Editing an antibody Fv against a PAC domain-containing protein

The starting design is an antibody Fv that uses both chains to sit on helices and neighbouring loops of its target, a PAC domain-containing protein from Pseudomonadota.

Target sequence: MINEFISKKALIAENKRLTQKIIEIEKQNQVVLDNSPVCTKIIDLDYNLQFMSASGVKALDIDDITEFYGTPYPLEFYTKSFKNDMILSLKKCHKTNEIVIHEAPIIDLNGNTLWFHSTIVPIGNDEGELDYFLVFSTDITKFKSLD

Starting design: VH: QVQLQQSGAELVKPGASVKLSCKASGYTFTDYSIYWVKQRPGQGLEWIGEIYTKLDITNFNEKFKSKATLTVDKSSSTAYMQLSSLTSEDSAVYYCTRLHPEEYWGQGTLVTVSA VL: DIQMTQSPASLSVSVGETVTITCRASENIDGYLAWYQQKQGKSPQLLVYAASNLADGVPSRFSGSGSGTQYSLKINSLQSEDFGSYYCQHNGDNKLTFGGGTKLEIK

Backbone model:
């Protein structure tokens, strides 16, 4: 009885310590994502957007990215060509479980054309089963406008 | 299965307006844009504009910006196009379509402008 | 704005022949071009996207090619169901620009 109580009190304290450590790690990860020039997106197996990092939100001039969470990716306001290319790339990554890379233009909400180099990475769960996709995109517009 | 069901043929007088409907089924209506395309009898295809159904954001071919108005009713999964100040040049078949991720086209609505 | 010039405007050909339809863009469109088939009295149907990729269910006798400003649709061994109108479309920007169309008729 007393040993079980002491063991339970020790477990509660360890859970509190671990919870605080998780909060600290999550904050550090958020700082990295917020300051990265690479747009990072999380796409689920139904091809819906679950997360977009700040660089992408700024590059696409999106006011509230949370309105797009749970909706299809690529985002509907992208050019038809980019949407088609990205869907094919996601399906290829899904089928092969291999990294897929492509370059394509997109249109932001103000009608500006941007060029992105995108890397699609299949991410497995702890059992090795496909869980979601990470999409890393870098703005390469400067290098495409070789006038 | 995805379907776009368009309203029936219209016979209208010059100077009037007409409102065409496009009812979507088989998918989440707010996930994808609806596009509108004009085809005059025996002639080619012309893009009129699009509406992103989630945010009501429209994008028009400049030629049609003053002619066409695009709206949606999210509760009925229906897109609408109103054509104003009709002339004989507006006599055509009008298609609604969803172009992504797969393409689906409505059956077309014939509009005839006649005195 | 980008203009799409499609040629020829019409062709009169027999079943079994090979035809080529061309589409020229007023500037480089980087392969962002689709081909559509429209049979008499029907809605358009996608045949080719991104210049050379066949849409699902399209017979292998159809092929798309080209780059830059010059694009082609080729139909090998024409079948009776292939008669109709064909359109190219540029879709690499926030617009959709169709070519003028090609009528493919039975000779």
């Amino acid at each position: 009885m007393i040993n079980e109580f002491i063991s339970k009190k020790a477990l509660i304290a360890e859970n509190k310590r671990l919870t605080q450590k998780i909060i600290e790690i999550e904050k550090q990860n958020q700082v990295v994502l917020d300051n990265s020039p690479v747009c990072t997106k999380i796409i689920d197996l139904d091809y819906n957007l679950q997360f977009m990092s700040a660089s992408g939100v700024k590059a696409l001039d999106i006011d509230d990215i949370t309105e797009f969470y749970g909706t299809p990716y690529p985002l509907e306001f992208y050019t038809k060509s980019f949407k088609n290319d990205m869907i094919l790339s996601l399906k290829k990554c899904h089928k092969t479980n291999e990294i897929v890379i492509h370059e394509a233009p997109i249109i932001d909400l103000n009608g500006n054309t941007l060029w992105f180099h995108s890397t699609i990475v299949p991410i497995g769960n702890d059992e090795g089963e496909l869980d979601y996709f990470l999409v890393f995109s870098t703005d390469i517009t400067k290098f495409k406008s070789l006038d | 299965q995805v379907q776009l069901q368009q309203s029936g043929a219209e016979l209208v007088k010059p100077g009037a307006s007409v409102k065409l409907s496009c009812k979507a089924s088989g998918y989440t209506f707010t996930d994808y844009s609806i596009y509108w395309v004009k085809q005059r009898p025996g002639q080619g295809l012309e893009w009129i504009g699009e509406i992103y159904t989630k945010l009501d954001i429209t994008n028009f071919n400049e030629k049609f910006k003053s002619k066409a108005t695009l709206t949606v009713d999210k509760s009925s999964s229906t897109a609408y196009m109103q054509l104003s100040s009709l002339t004989s040049e507006d006599s055509a078949v009008y298609y609604c379509t969803r172009l992504h991720p797969e393409e689906y086209w409505g059956q077309g609505t014939l509009v005839t402008v006649s005195a | 704005d980008i203009q799409m010039t499609q040629s020829p405007a019409s062709l009169s050909v027999s079943v079994g022949e090979t035809v080529t339809i061309t589409c020229r863009a007023s500037e480089n469109i980087d392969g962002y071009l689709a081909w559509y088939q429209q049979k008499q009295g029907k809605s358009p149907q996608l045949l080719v996207y991104a210049a050379s990729n066949l849409a699902d269910g399209v017979p292998s006798r159809f092929s798309g090619s080209g780059s830059g400003t010059q694009y082609s649709l080729k139909i090998n061994s024409l079948q009776s169901e292939d008669f109709g109108s064909y359109y190219c479309q540029h879709n690499g920007d926030n617009k959709l620009t169709f070519g003028g169309g090609t009528k493919l008729e039975i000779k």

Every structure and change in binding here is predicted, and none is measured. Numbering is sequential along each chain; binder residues are marked heavy or light, and unmarked residues are the target's.

Target K80 forms a salt bridge with heavy E103, hydrogen bonds to light Y36 and light Q89, and lies against heavy L99 and light N91. Heavy CDR1 and CDR2 cover target E67, F68, P72 and E76, while the light chain also reaches S81, L88 and I107. Each new design is made from, and compared with, the best so far, called the parent.

1. Problem: What does light N94->Y do? Solution: The design underperforms the parent in silico. Light N94, in CDR3, rests against target I107. An aromatic ring might seem a good partner for isoleucine, but the variant cannot be placed reliably on the target, so its contacts offer no explanation.

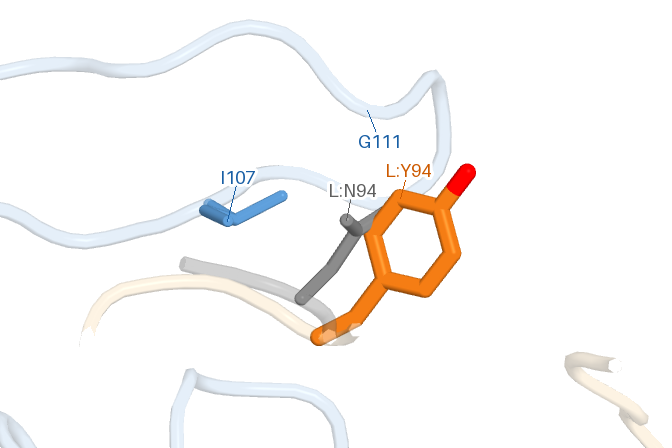
Light N94->Y near target I107 and G111, with the old side chain gray, the new one orange and target residues blue. Each close-up shows one of several predicted models, with close polar atoms joined by dashes; the text follows the consensus of the predictions, so the two can differ.

2. Problem: How does heavy Y32->V + light N94->S fare? Solution: It is expected to be a far weaker binder. In the parent, heavy Y32 lies against target P72 and E76, and light N94 meets I107. Both replacements are smaller and may leave gaps, though the new binding geometry is uncertain and neither edit is tested alone.

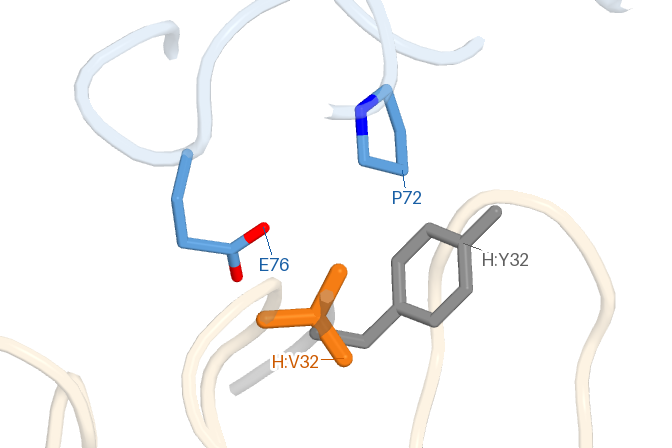
Heavy Y32->V beside target P72 and E76.

3. Problem: What follows from heavy D31->V? Solution: The edit is expected to reduce affinity sharply. Heavy D31, in CDR1, touches target P72, and no dependable complex emerges with valine. The parent shows no salt bridge here, so that contact alone does not explain the size of the loss.

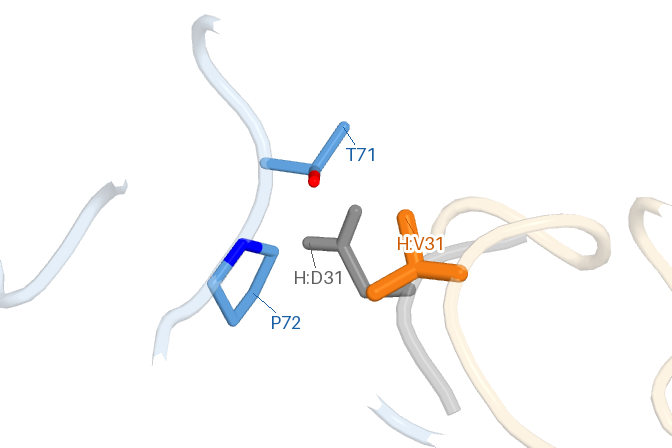
Heavy D31->V with target T71 and P72.

4. Problem: How does heavy L55->A compare with the parent? Solution: It is a much poorer predicted binder. Heavy L55, in CDR2, makes a hydrophobic contact with the ring of target F68. The variant's placement is unresolved, but alanine's lone methyl group is probably too short to preserve that packing.

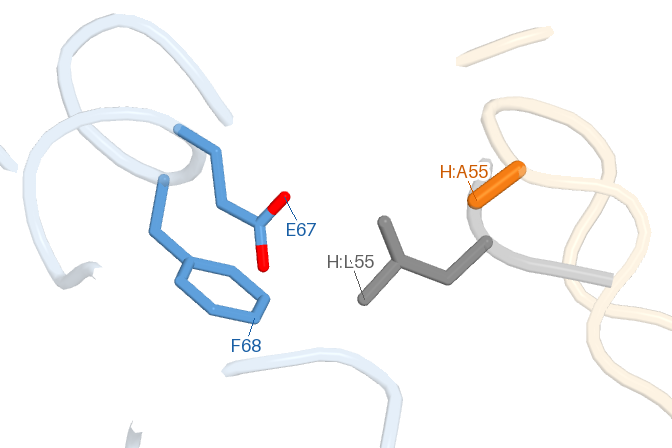
Heavy L55->A next to target E67 and F68.

5. Problem: What happens with heavy L55->S + heavy L99->K? Solution: The design is far inferior by the score. The two leucines lie against target F68 and K80 respectively. Serine offers the ring little nonpolar surface, and lysine would bring a positive charge close to another. Either could hurt, but without a trustworthy structure both remain inferences.

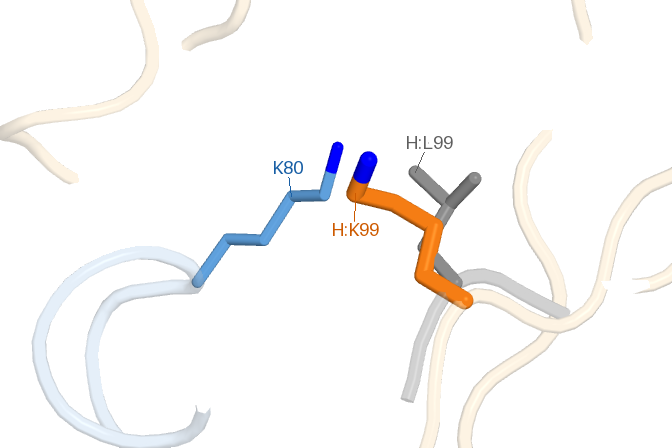
Heavy L99->K near target K80, with the variant laid onto the parent's pose.

6. Problem: What is the effect of light Y32->F? Solution: A weaker binder is expected. Light Y32, in CDR1, contacts target S81, and removing just its hydroxyl leaves the binding mode in doubt. The parent shows no hydrogen bond from that hydroxyl to the target, so the cause is unclear.

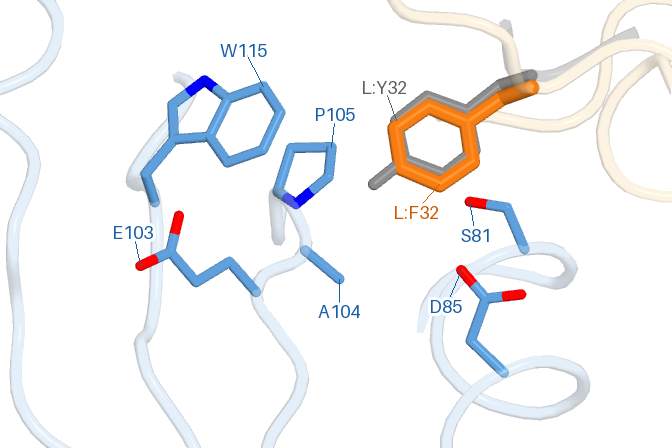
Light Y32->F among target S81, D85, P105 and W115.

7. Problem: Where does heavy S33->L + light Y49->K lead? Solution: In silico, it underperforms by a wide margin. Heavy S33 hydrogen bonds to target E76 through both backbone and side chain, while light Y49, a framework residue, leans on L88. Leucine lacks the hydroxyl, and lysine would put charge beside a hydrophobic residue. Both are plausible costs, though the new contacts cannot be established.

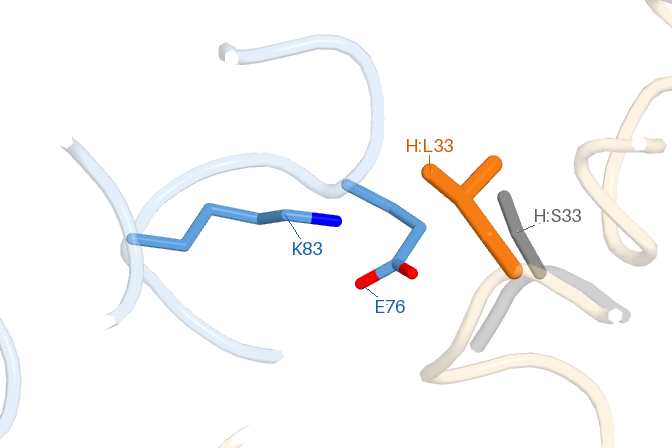
Heavy S33->L overlaid on the parent's pose, with target E76 and K83.

8. Problem: What comes of heavy D31->E + heavy L55->P + light G92->L? Solution: Together they are expected to reduce affinity greatly. In the parent, heavy D31 meets target P72, heavy L55 meets F68, and light G92 only grazes S81 and P105. The variant finds no convincing position. Adding proline or replacing glycine restricts a backbone and could reshape either loop, but the three effects cannot be separated.

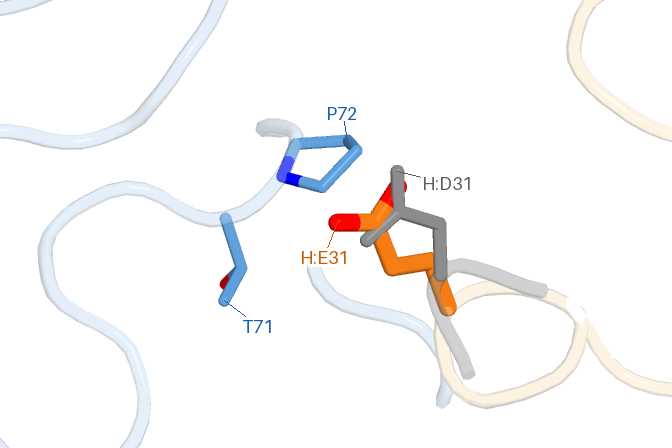
Heavy D31->E beside target T71 and P72.

9. Problem: How does light D93->L turn out? Solution: By the score, it is far inferior to the parent, which is still the starting design. Light D93 merely brushes target T79 and I107, and the leucine variant has no well-defined fit. Such faint contacts do not explain the loss, and they show that a lightly engaged residue is not necessarily free to change.

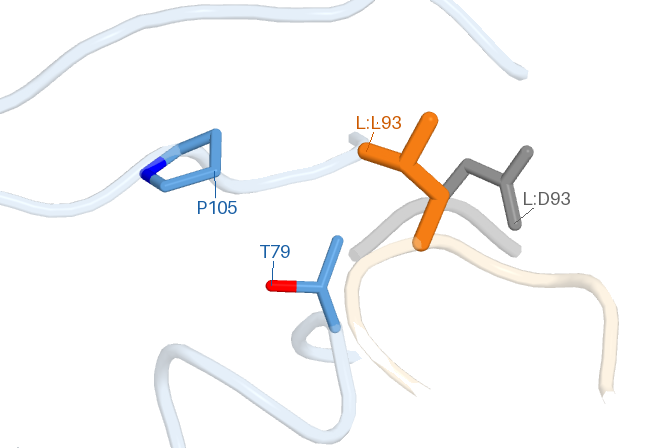
Light D93->L near target T79 and P105.

10. Problem: What does light N91->D do? Solution: It is expected to enhance affinity, and this design becomes the parent. Light N91, in CDR3, lies against target K80 and makes backbone hydrogen bonds with S81. Aspartate keeps these, adds a salt bridge to K80 and settles against S81, while light L96 also comes into contact with K80. The likely benefit is a complementary charge beside the lysine with almost no change in shape.

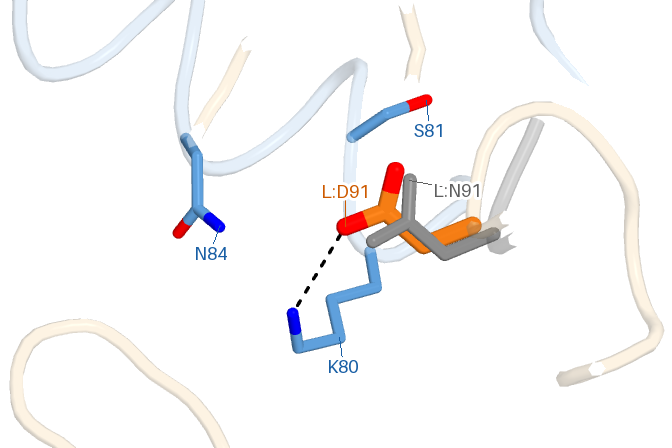
Light N91->D with target K80, S81 and N84.

11. Problem: What happens with light L96->F? Solution: The design is a poorer predicted binder, so the leucine stays. Phenylalanine touches target K80 as leucine does, but light D91 loses its packing against S81. The larger ring may be nudging a neighbour out of place without gaining a new partner itself.

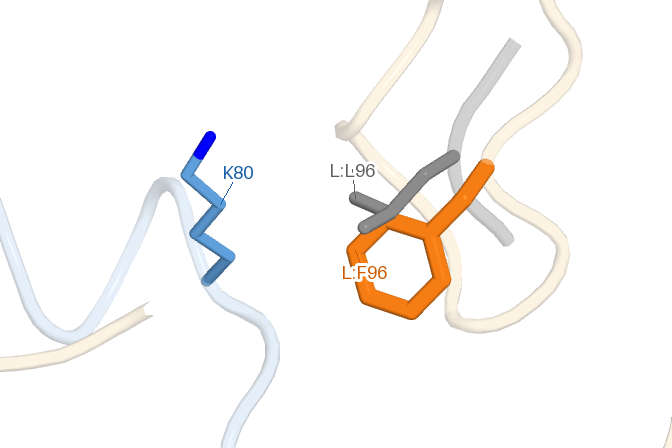
Light L96->F beside target K80.

12. Problem: How does heavy S33->M + heavy K54->P + heavy H100->T fare? Solution: It underperforms in silico and is set aside. Heavy M33 keeps the contacts with target E76 and reaches F77, while heavy P54 gives up E67. Where heavy H100 rests on K83, threonine also touches K80 and hydrogen bonds to E76 and K83. Elsewhere, light Y32 gains contact with D85, but light D91 rearranges its hydrogen bonds and loses its salt bridge to K80. That loss may outweigh the additions, although no single edit can be blamed.

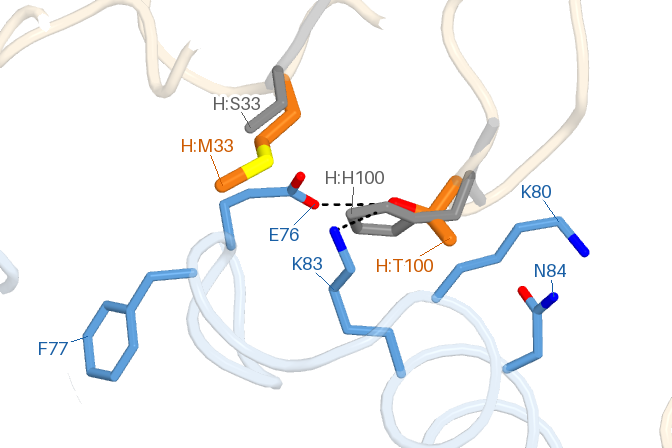
Heavy H100->T and heavy S33->M among target E76, F77, K80, K83 and N84.

13. Problem: What follows from heavy H100->R + light N94->D? Solution: A much weaker binder is expected. Heavy H100, in CDR3, adjoins target K83, and light N94 adjoins I107. Arginine could repel the lysine, and aspartate would be costly to shield from water against isoleucine. The modelled complex is too uncertain to confirm either idea.

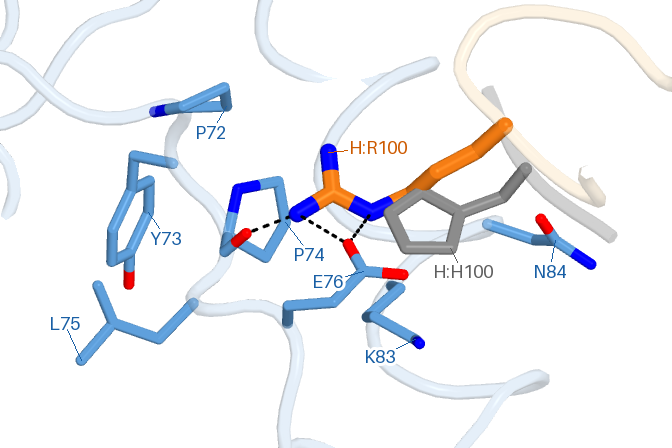
Heavy H100->R near target P74, E76, K83 and N84.

14. Problem: How does heavy Y32->M + light L96->K compare with the parent? Solution: The pair gives a far poorer predicted binder. Methionine replaces the ring that covers target P72 and E76, and lysine replaces a leucine touching K80. No reliable arrangement is found. As in design 5, a positive charge beside K80 is a reasonable suspect, but again it comes with another edit.

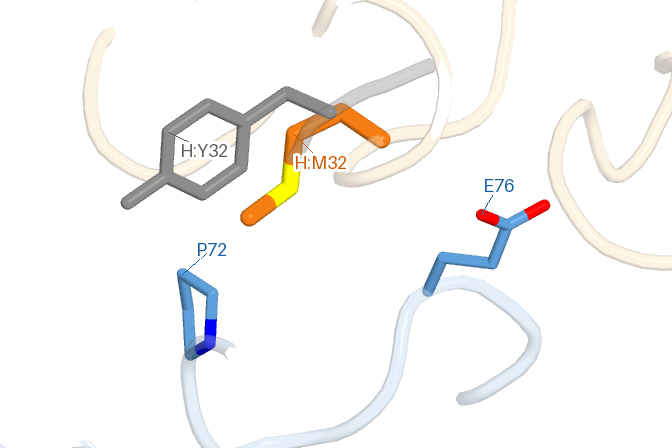
Heavy Y32->M with target P72 and E76.

15. Problem: What comes of heavy K54->R + heavy L99->M + light Y32->N? Solution: The design outperforms the parent in silico by a large margin and replaces it. Heavy K54 touches target E67, whereas arginine lies along F68 and T71 and makes a backbone hydrogen bond with E76. Heavy M99 stays against K80, and light N32 keeps S81 while releasing P105. Around them, heavy E50 gains a salt bridge to K83, heavy Y52 reaches F77, and heavy T53 makes a backbone hydrogen bond with E76, which heavy Y32 and heavy S33 let go. The hold on E76 thus shifts from CDR1 toward CDR2. This rearrangement plausibly underlies the gain, with credit going to the three edits as a set.

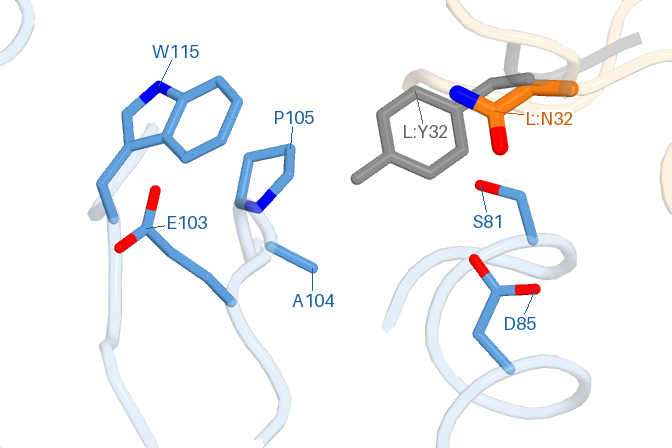
Light Y32->N among target S81, D85, P105 and W115.

16. Problem: What is the effect of heavy I57->K + heavy H100->T? Solution: The design is superior by the score, and both edits are kept. Heavy position 57 has no lasting contact with the target before or after. Heavy H100 touches target K83 and I87 and hydrogen bonds to N84, while threonine retains only K83, so the contacts do not explain the gain. The same threonine appears in design 12, which underperforms, and its own contribution remains unknown.

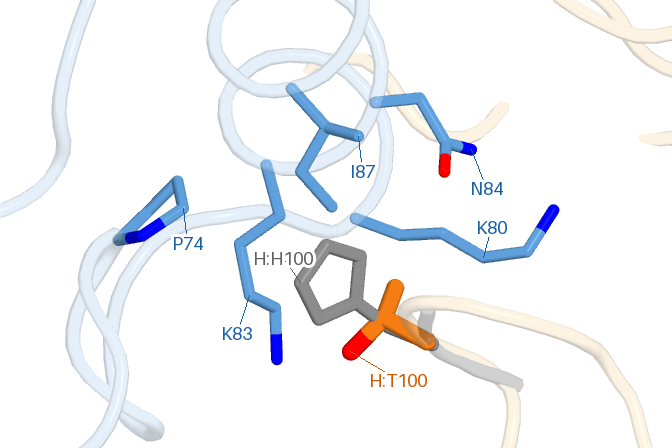
Heavy H100->T with target P74, K80, K83, N84 and I87.

Design 16 is the best overall, a far better predicted binder than the start, with a confidently modelled interface. It carries heavy K54->R + heavy I57->K + heavy L99->M + heavy H100->T + light Y32->N + light N91->D.

Final design: VH: QVQLQQSGAELVKPGASVKLSCKASGYTFTDYSIYWVKQRPGQGLEWIGEIYTRLDKTNFNEKFKSKATLTVDKSSSTAYMQLSSLTSEDSAVYYCTRMTPEEYWGQGTLVTVSA VL: DIQMTQSPASLSVSVGETVTITCRASENIDGNLAWYQQKQGKSPQLLVYAASNLADGVPSRFSGSGSGTQYSLKINSLQSEDFGSYYCQHDGDNKLTFGGGTKLEIK

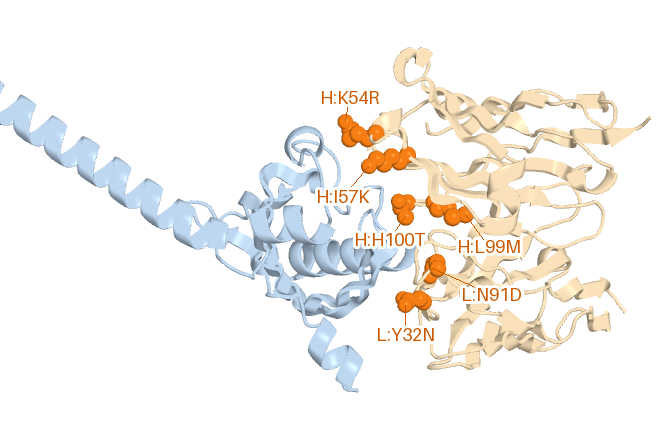
The whole final complex, with the target pale blue, the binder pale orange and side chains that differ from the start as orange spheres.

Above all, the predictions favor a binder that surrounds target K80. Acidic side chains at light D91 and heavy E103 pair with its charge, light Y36 and light Q89 supply hydrogen bonds, and uncharged, non-aromatic heavy M99 and light L96 line it. The aspartate, which also holds target S81, is the only improvement traced to a single edit.

They also favor a heavy CDR2 spread across target F68, T71, E76 and F77, with an aromatic ring at heavy Y52, a hydrogen-bonding heavy T53, a long heavy R54 and a hydrophobic heavy L55. Acidic heavy E50 pairs with target K83. At the edges, the preferred designs keep heavy D31 and heavy Y32 on P72, light Y49 on N84 and L88, and light N94 on I107.

The predictions disfavor trimming heavy L55 to alanine, placing phenylalanine at light 32 or light 96, and exchanging polar heavy D31, light D93 or light N94 for the more hydrophobic residues tried. Positive charges at heavy 99, heavy 100 or light 96, close to target K80 and K83, also look worth avoiding, though that evidence comes only from combined edits.